The target is the ribbon-helix-helix domain antitoxin of a Peptoniphilaceae toxin-antitoxin system.

Target sequence: MDKEKTIDIIAKDMSISKEDAQRMYENIGSFSDILKKAVVGYFNGERKNYSYKGVSIKDIMEKENASYLNAIFSMDLLMKNPEILQFYDKFTFKKDRVIGKND

Starting nanobody, numbered sequentially along the chain: DVQLVESGGGLVQPGGSLRLSCAASGDTFSNLHFGWYRQAPGKQRELVATIFSFGRSLYADSVKGRFTISRDNAKNTVYLQMNSLRPEDTAVYYCNALRENSGGELDHYWGQGTLVTVSS

In silico complex, binder last:
């Protein structure tokens, strides 16, 4: 994908300036391999639902009311600052666990 | 390096409102992600709200609908508007900034904290 075209798409998708989109484009270089695959897939028309520690791209899209592309950038921040994962660690996934569901 | 100075803390009655400010200097403000953390006596520090450089915000369930984080890039300032305050919101509130370094990791910067007391 053409660098300038990619930056334009980021800027439009996230409603940010071209200068800020340029910086976000550069930040892709520090993404984990899974998130780099997510970006490549996005520009090829894919929307695979990658996960990190039980939190998926679709979970982020719903929680943050975000586009798929924007959620990829959010997931990078979750991976680099895991404290943000606490916003997704609701016990509802765990409510059917044996005996401990009342504790 | 990034320097952060919080202000706006104080004593307020339950149901009241406060607006915290975090003035940032020492780097390009628009590149930074920000968070507000709080720590009550005897409790672990907790992240209550975050705002990304691209403008989106997340909230802890305990404050959602009552607190609003915002940023003003022209004033290099992050705000936390706190409404419908409860005694359990009593804590020292800290501003946090995150900057991606050249190695792709996040550096954390912290302010000194501002005390919020919610009491009758």

All structures and outcomes here are computed predictions rather than measurements, and real binding may differ.

## T28P and L106F

Predicted affinity fell sharply after T28P and L106F. In the starting binder, our first baseline, T28 in CDR1 only grazed target R23, while L106 in CDR3 rested against target K80. The mutant could not be placed reliably on the target, so its contacts offered no explanation, and neither mutation could be singled out.

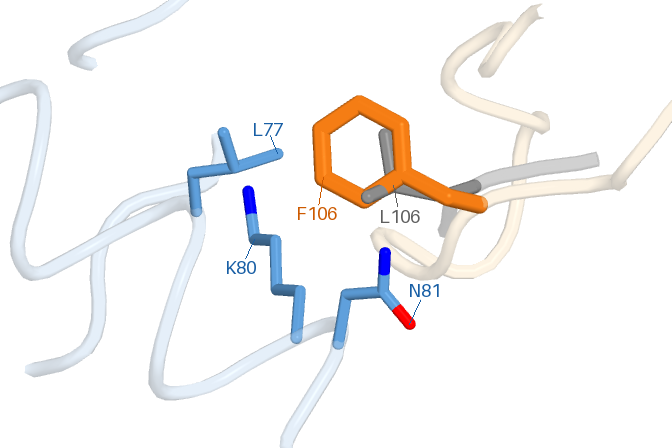
L106F near target L77, K80 and N81, with the old side chain in gray, the new one in orange and target residues in blue. Only one of the repeated predictions is pictured each time, with dashes for its possible hydrogen bonds; the description keeps to bonds found in a majority of the models.

## R56F

Modelled binding after R56F was far worse than the baseline's. The CDR2 arginine had lain against target E64 and A66, forming a salt bridge with E64 and a hydrogen bond to S74. Phenylalanine can make neither polar interaction, a plausible reason for the loss, although the mutant's position on the target was too uncertain to check.

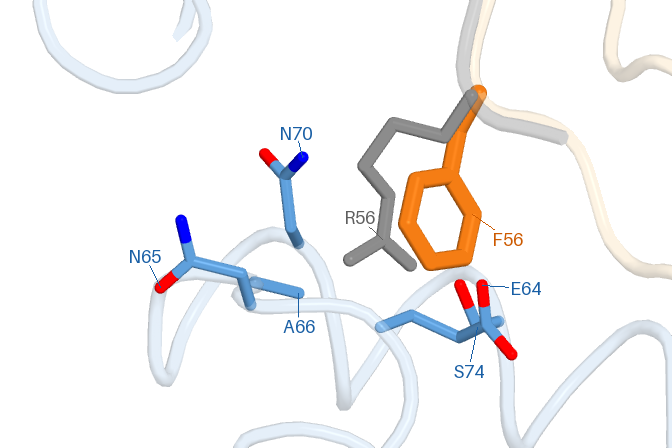
R56F beside target E64, A66 and S74.

## F54W

The F54W mutant was predicted to bind much more tightly, and it became the baseline. In CDR2, F54 had nestled among target M24, N70, F73 and L77. Tryptophan kept those neighbors and added S74, suggesting that its larger ring filled this mostly hydrophobic patch better. The gain came even though binder L47 lost touch with target I84.

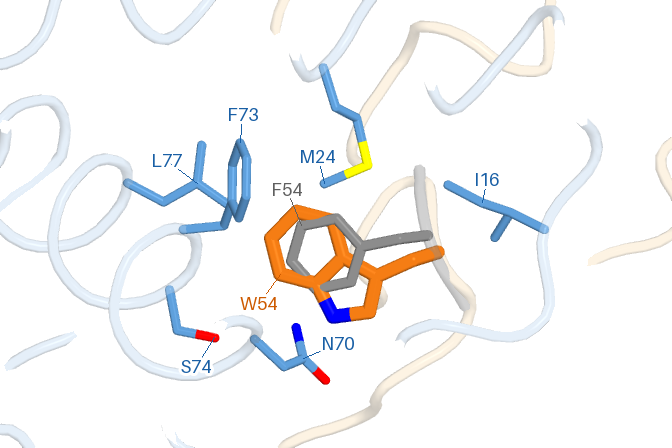
F54W among target M24, N70, F73, S74 and L77.

## F52L and L98V

Next came F52L with L98V, which diminished predicted binding. F52 in CDR2 had spanned target L77 and I84, but leucine reached only L77, and binder W54 lost its own contact with L77. Position 98 in CDR3 merely brushed target N81 before and after. New hydrogen bonds from binder R56 to the target's N65 backbone and from binder E100 to target N27 apparently did not compensate.

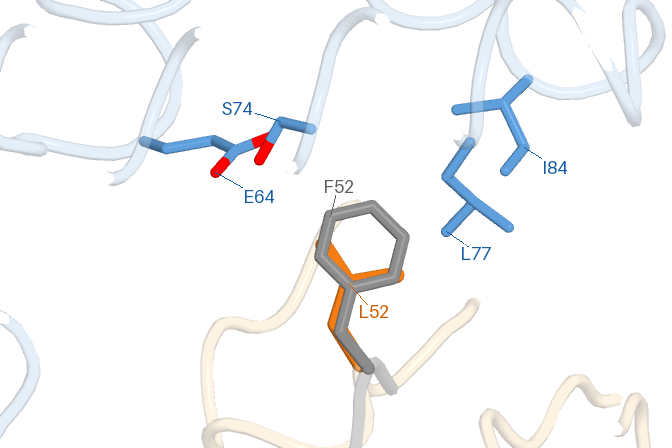
F52L, from the mutant also carrying L98V, near target L77 and I84.

## F52L and Y59F

Together, F52L and Y59F greatly decreased computed affinity. Leucine again failed to reach target I84, and binder W54 again lost target L77, though binder L106 picked up target N81. Position 59 in CDR2 hardly met target F87 with either ring. The repeated loss of packing pointed toward F52L, but the contacts did not explain why this pair fared worse than the previous one.

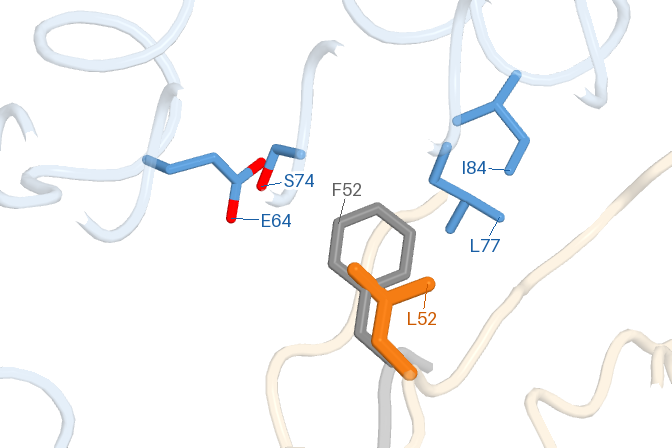
F52L, from the mutant also carrying Y59F, near target L77 and I84.

## N31Q and L106I

With N31Q and L106I, the prediction was for a tighter binder, and both joined the baseline. N31 in CDR1 had hydrogen-bonded to target R23. The longer glutamine bonded to target D20 instead, while still leaning on R23. Isoleucine at 106 kept leucine's contact with target K80.

Elsewhere, binder F52 gained packing against target E64 and binder E100 a hydrogen bond to target N27, while binder W54 lost target L77. Glutamine's reach may have helped, but neither mutation was tested alone.

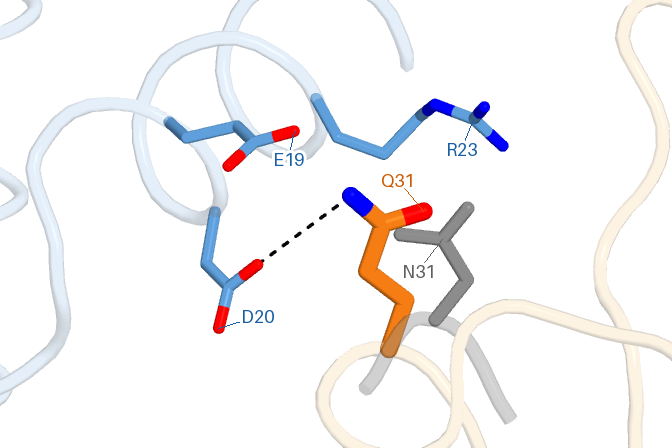
N31Q beside target E19, D20 and R23.

## L58F

Expected affinity dropped steeply after L58F. This CDR2 leucine had fitted against target K63, E64, F87 and Y88. Phenylalanine lost K63, and binder F52 also parted from target E64. The rigid ring was probably the wrong shape for this spot, despite being hydrophobic too.

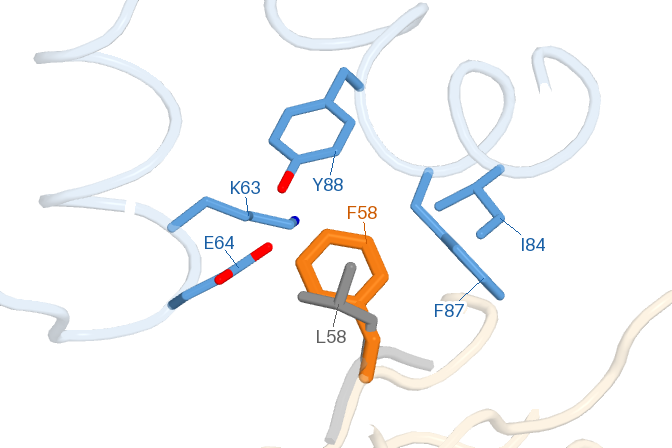
L58F among target K63, E64, F87 and Y88.

## F52Y and E100T

Predicted binding after F52Y and E100T was on par with the baseline, which stayed in place. Tyrosine added a hydrogen bond to target E64 but gave up I84. In CDR3, E100 had formed a salt bridge with target K80 and a hydrogen bond to N27, while sitting near the like-charged D76. Threonine simply rested against N27. Binder W54 regained target L77 and binder L58 lost target Y88, so gains and losses may have cancelled.

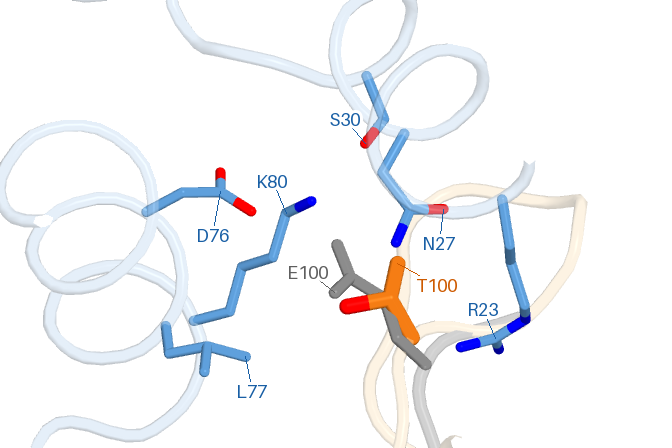
E100T near target N27, D76 and K80.

## T50A, Y59T and L98Y

The mutant carrying T50A, Y59T and L98Y was modelled to bind about as tightly as the baseline, and was not kept. Alanine at CDR2 position 50 preserved threonine's contact with target F87, which position 59 still only skimmed. Tyrosine at 98 traded target N81 for L77, while binder R99 came near the like-charged target R23. The new hydrophobic contact brought no net benefit in this combination.

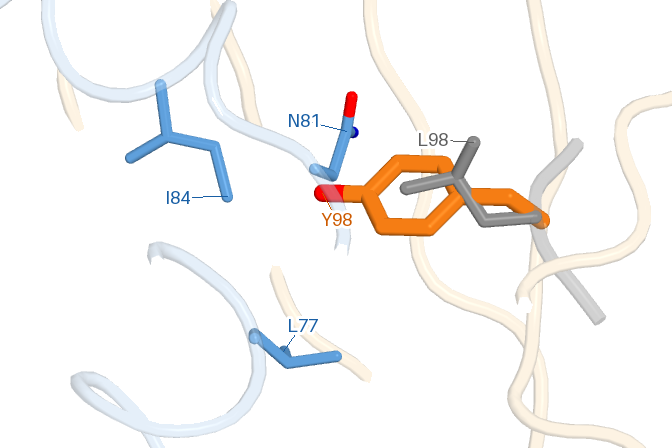
L98Y near target L77, N81 and I84.

## L58V

L58V came next, and it weakened predicted binding. Valine held on to target E64 and F87 but lost K63 and Y88, probably because it was too short. Taken with L58F, this suggested that the site suited leucine's particular length and shape.

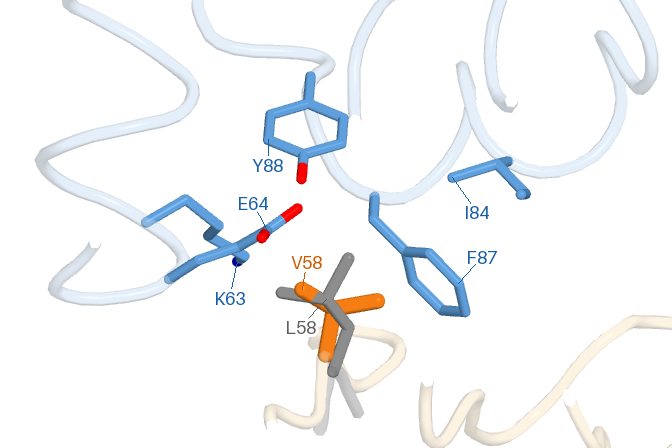
L58V among target K63, E64, F87 and Y88.

## Y59M

Y59M left computed affinity essentially unchanged, and the baseline stood. Methionine, like tyrosine, made only glancing contact with target F87, so there was probably little to gain or lose.

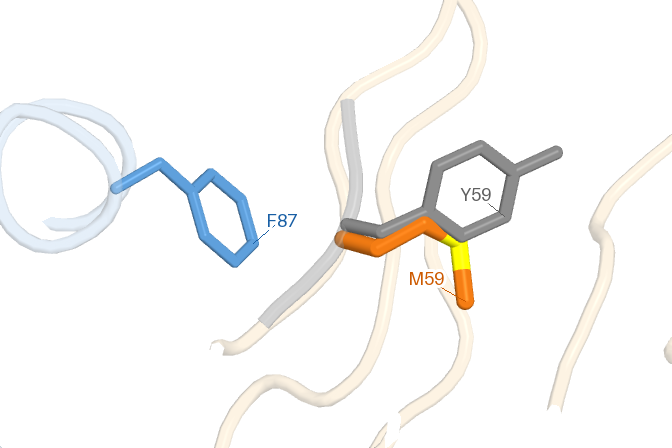
Y59M beside target F87.

## S30T and E100L

With S30T and E100L, the binder was predicted to roughly match the baseline, and neither was carried forward. Threonine in CDR1 retained serine's hydrogen bond to target D20. Leucine at 100 lay against target N27, giving up the hydrogen bond there and the salt bridge to K80, while binder L98 gained target L77. Relief of repulsion from target D76 may have offset the lost bonds, as it may have with E100T.

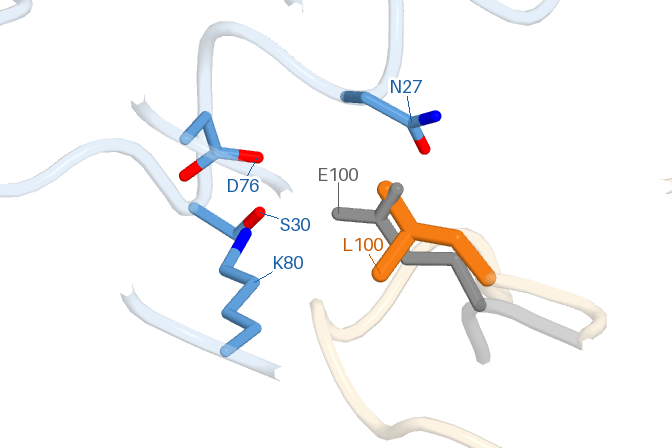
E100L near target N27, D76 and K80.

## R56H, L98Y and H108Y

Predicted affinity improved after R56H, L98Y and H108Y, and all three entered the baseline. Histidine at 56 kept arginine's packing against target E64 and A66, but hydrogen-bonded to E64 in place of N70. Tyrosine at 98 left target N81 for the hydrophobic L77 and I84. At CDR3 position 108, tyrosine preserved the hydrogen bond to target N81 and added packing there.

Binder W54 also gained a hydrogen bond to target E64, and binder R99 settled against target R23 despite their like charges. L98Y had already appeared in a neutral combination, so the benefit may have come from its new partners or from all three together.

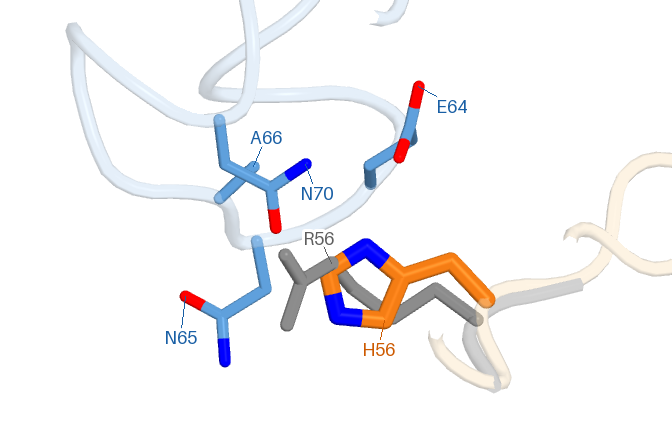
R56H beside target E64, A66 and N70.

## F52Y and I106W

Modelled binding after F52Y and I106W was far below the baseline's. Tyrosine kept target L77 and I84 but exchanged E64 for S74. Tryptophan at 106 spread beyond target K80 to L77 and N81. Meanwhile, the hydrogen bonds from binder Q31 to target D20 and from binder W54 to target E64 disappeared. The added bulk may have shifted the binder, though F52Y had been tolerated in an earlier pairing and the blame could not be assigned.

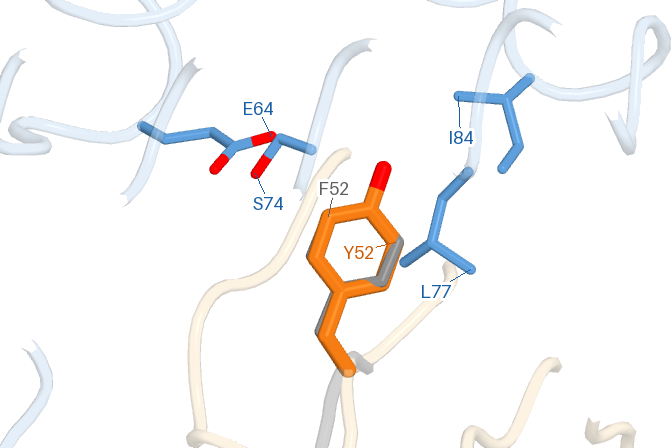
F52Y among target E64, S74, L77 and I84.

## F52S, R99H and G104E

The mutant with F52S, R99H and G104E was predicted to bind much less tightly. Serine scarcely reached target L77, whereas phenylalanine had covered E64, L77 and I84. In CDR3, R99 had touched target R23 and G104 had grazed target S30 and K80, but neither replacement found a stable partner. Binder S30 and Q31 lost their hydrogen bonds to target D20, as did W54 to target E64. Removing the ring at 52 plausibly cost more than the few new contacts elsewhere returned, although that mutation was not isolated.

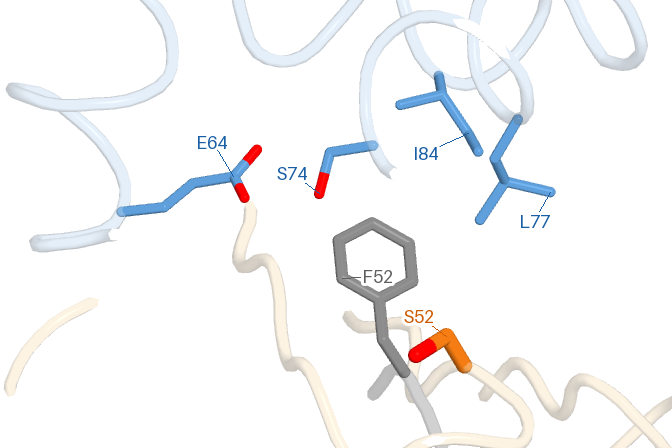
F52S near target E64, L77 and I84.

## F52K and I106D

F52K and I106D together strongly diminished expected binding. Lysine formed a salt bridge with target E64 and lay along S74 and L77, but lost I84. Aspartate gave up isoleucine's packing against target K80 and made no lasting contact, despite their opposite charges. Binder Q31 and W54 again lost their hydrogen bonds. Complementary charge seemed a poor substitute for hydrophobic fit here.

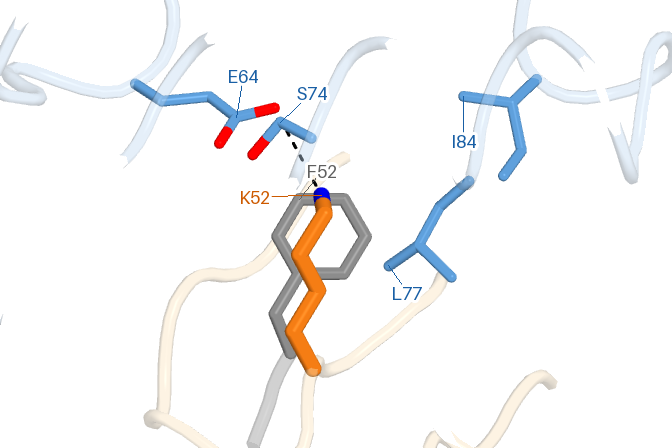
F52K among target E64, S74, L77 and I84.

## What this target wants

The best design carried N31Q, F54W, R56H, L98Y, L106I and H108Y. It was predicted to bind far better than the starting nanobody, with a confidently modelled interface.

Final sequence: DVQLVESGGGLVQPGGSLRLSCAASGDTFSQLHFGWYRQAPGKQRELVATIFSWGHSLYADSVKGRFTISRDNAKNTVYLQMNSLRPEDTAVYYCNAYRENSGGEIDYYWGQGTLVTVSS

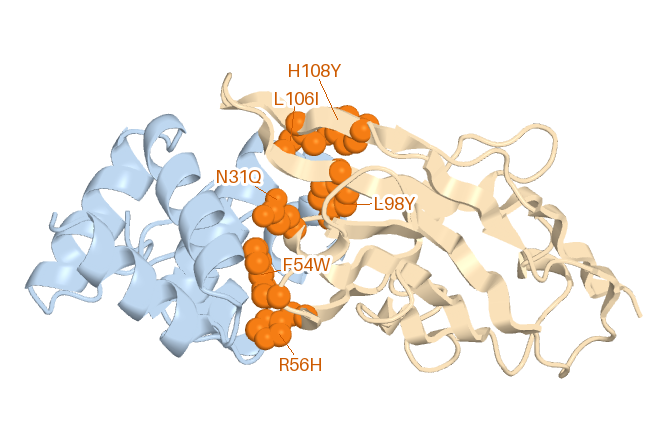
The final complex, with the target in pale blue, the binder in pale orange and the mutated side chains as orange spheres.

The predictions favored a closely fitted hydrophobic core in the binder's CDR2. Tryptophan at 54, against target M24, F73 and S74, was the only mutation to help when made alone. Phenylalanine suited position 52, over target L77 and I84, and leucine suited 58, against target K63, F87 and Y88.

Around that core, they favored hydrogen-bonding side chains: binder Q31 toward target D20, H56 toward target E64 and Y108 toward target N81. Binder Y98 added cover over target L77 and I84, and I106 lay against target K80, although all five arrived in combinations. Binder positions 59 and 100 appeared more forgiving, and framework contacts with target E83 and F87 went untested.

The predictions argued against phenylalanine at 56 and against either phenylalanine or valine at 58. Combinations that removed the aromatic ring at 52, or put an aromatic or acidic residue at 106, also fared poorly. A new salt bridge or a larger side chain was no assurance of tighter predicted binding when existing packing and hydrogen bonds were lost.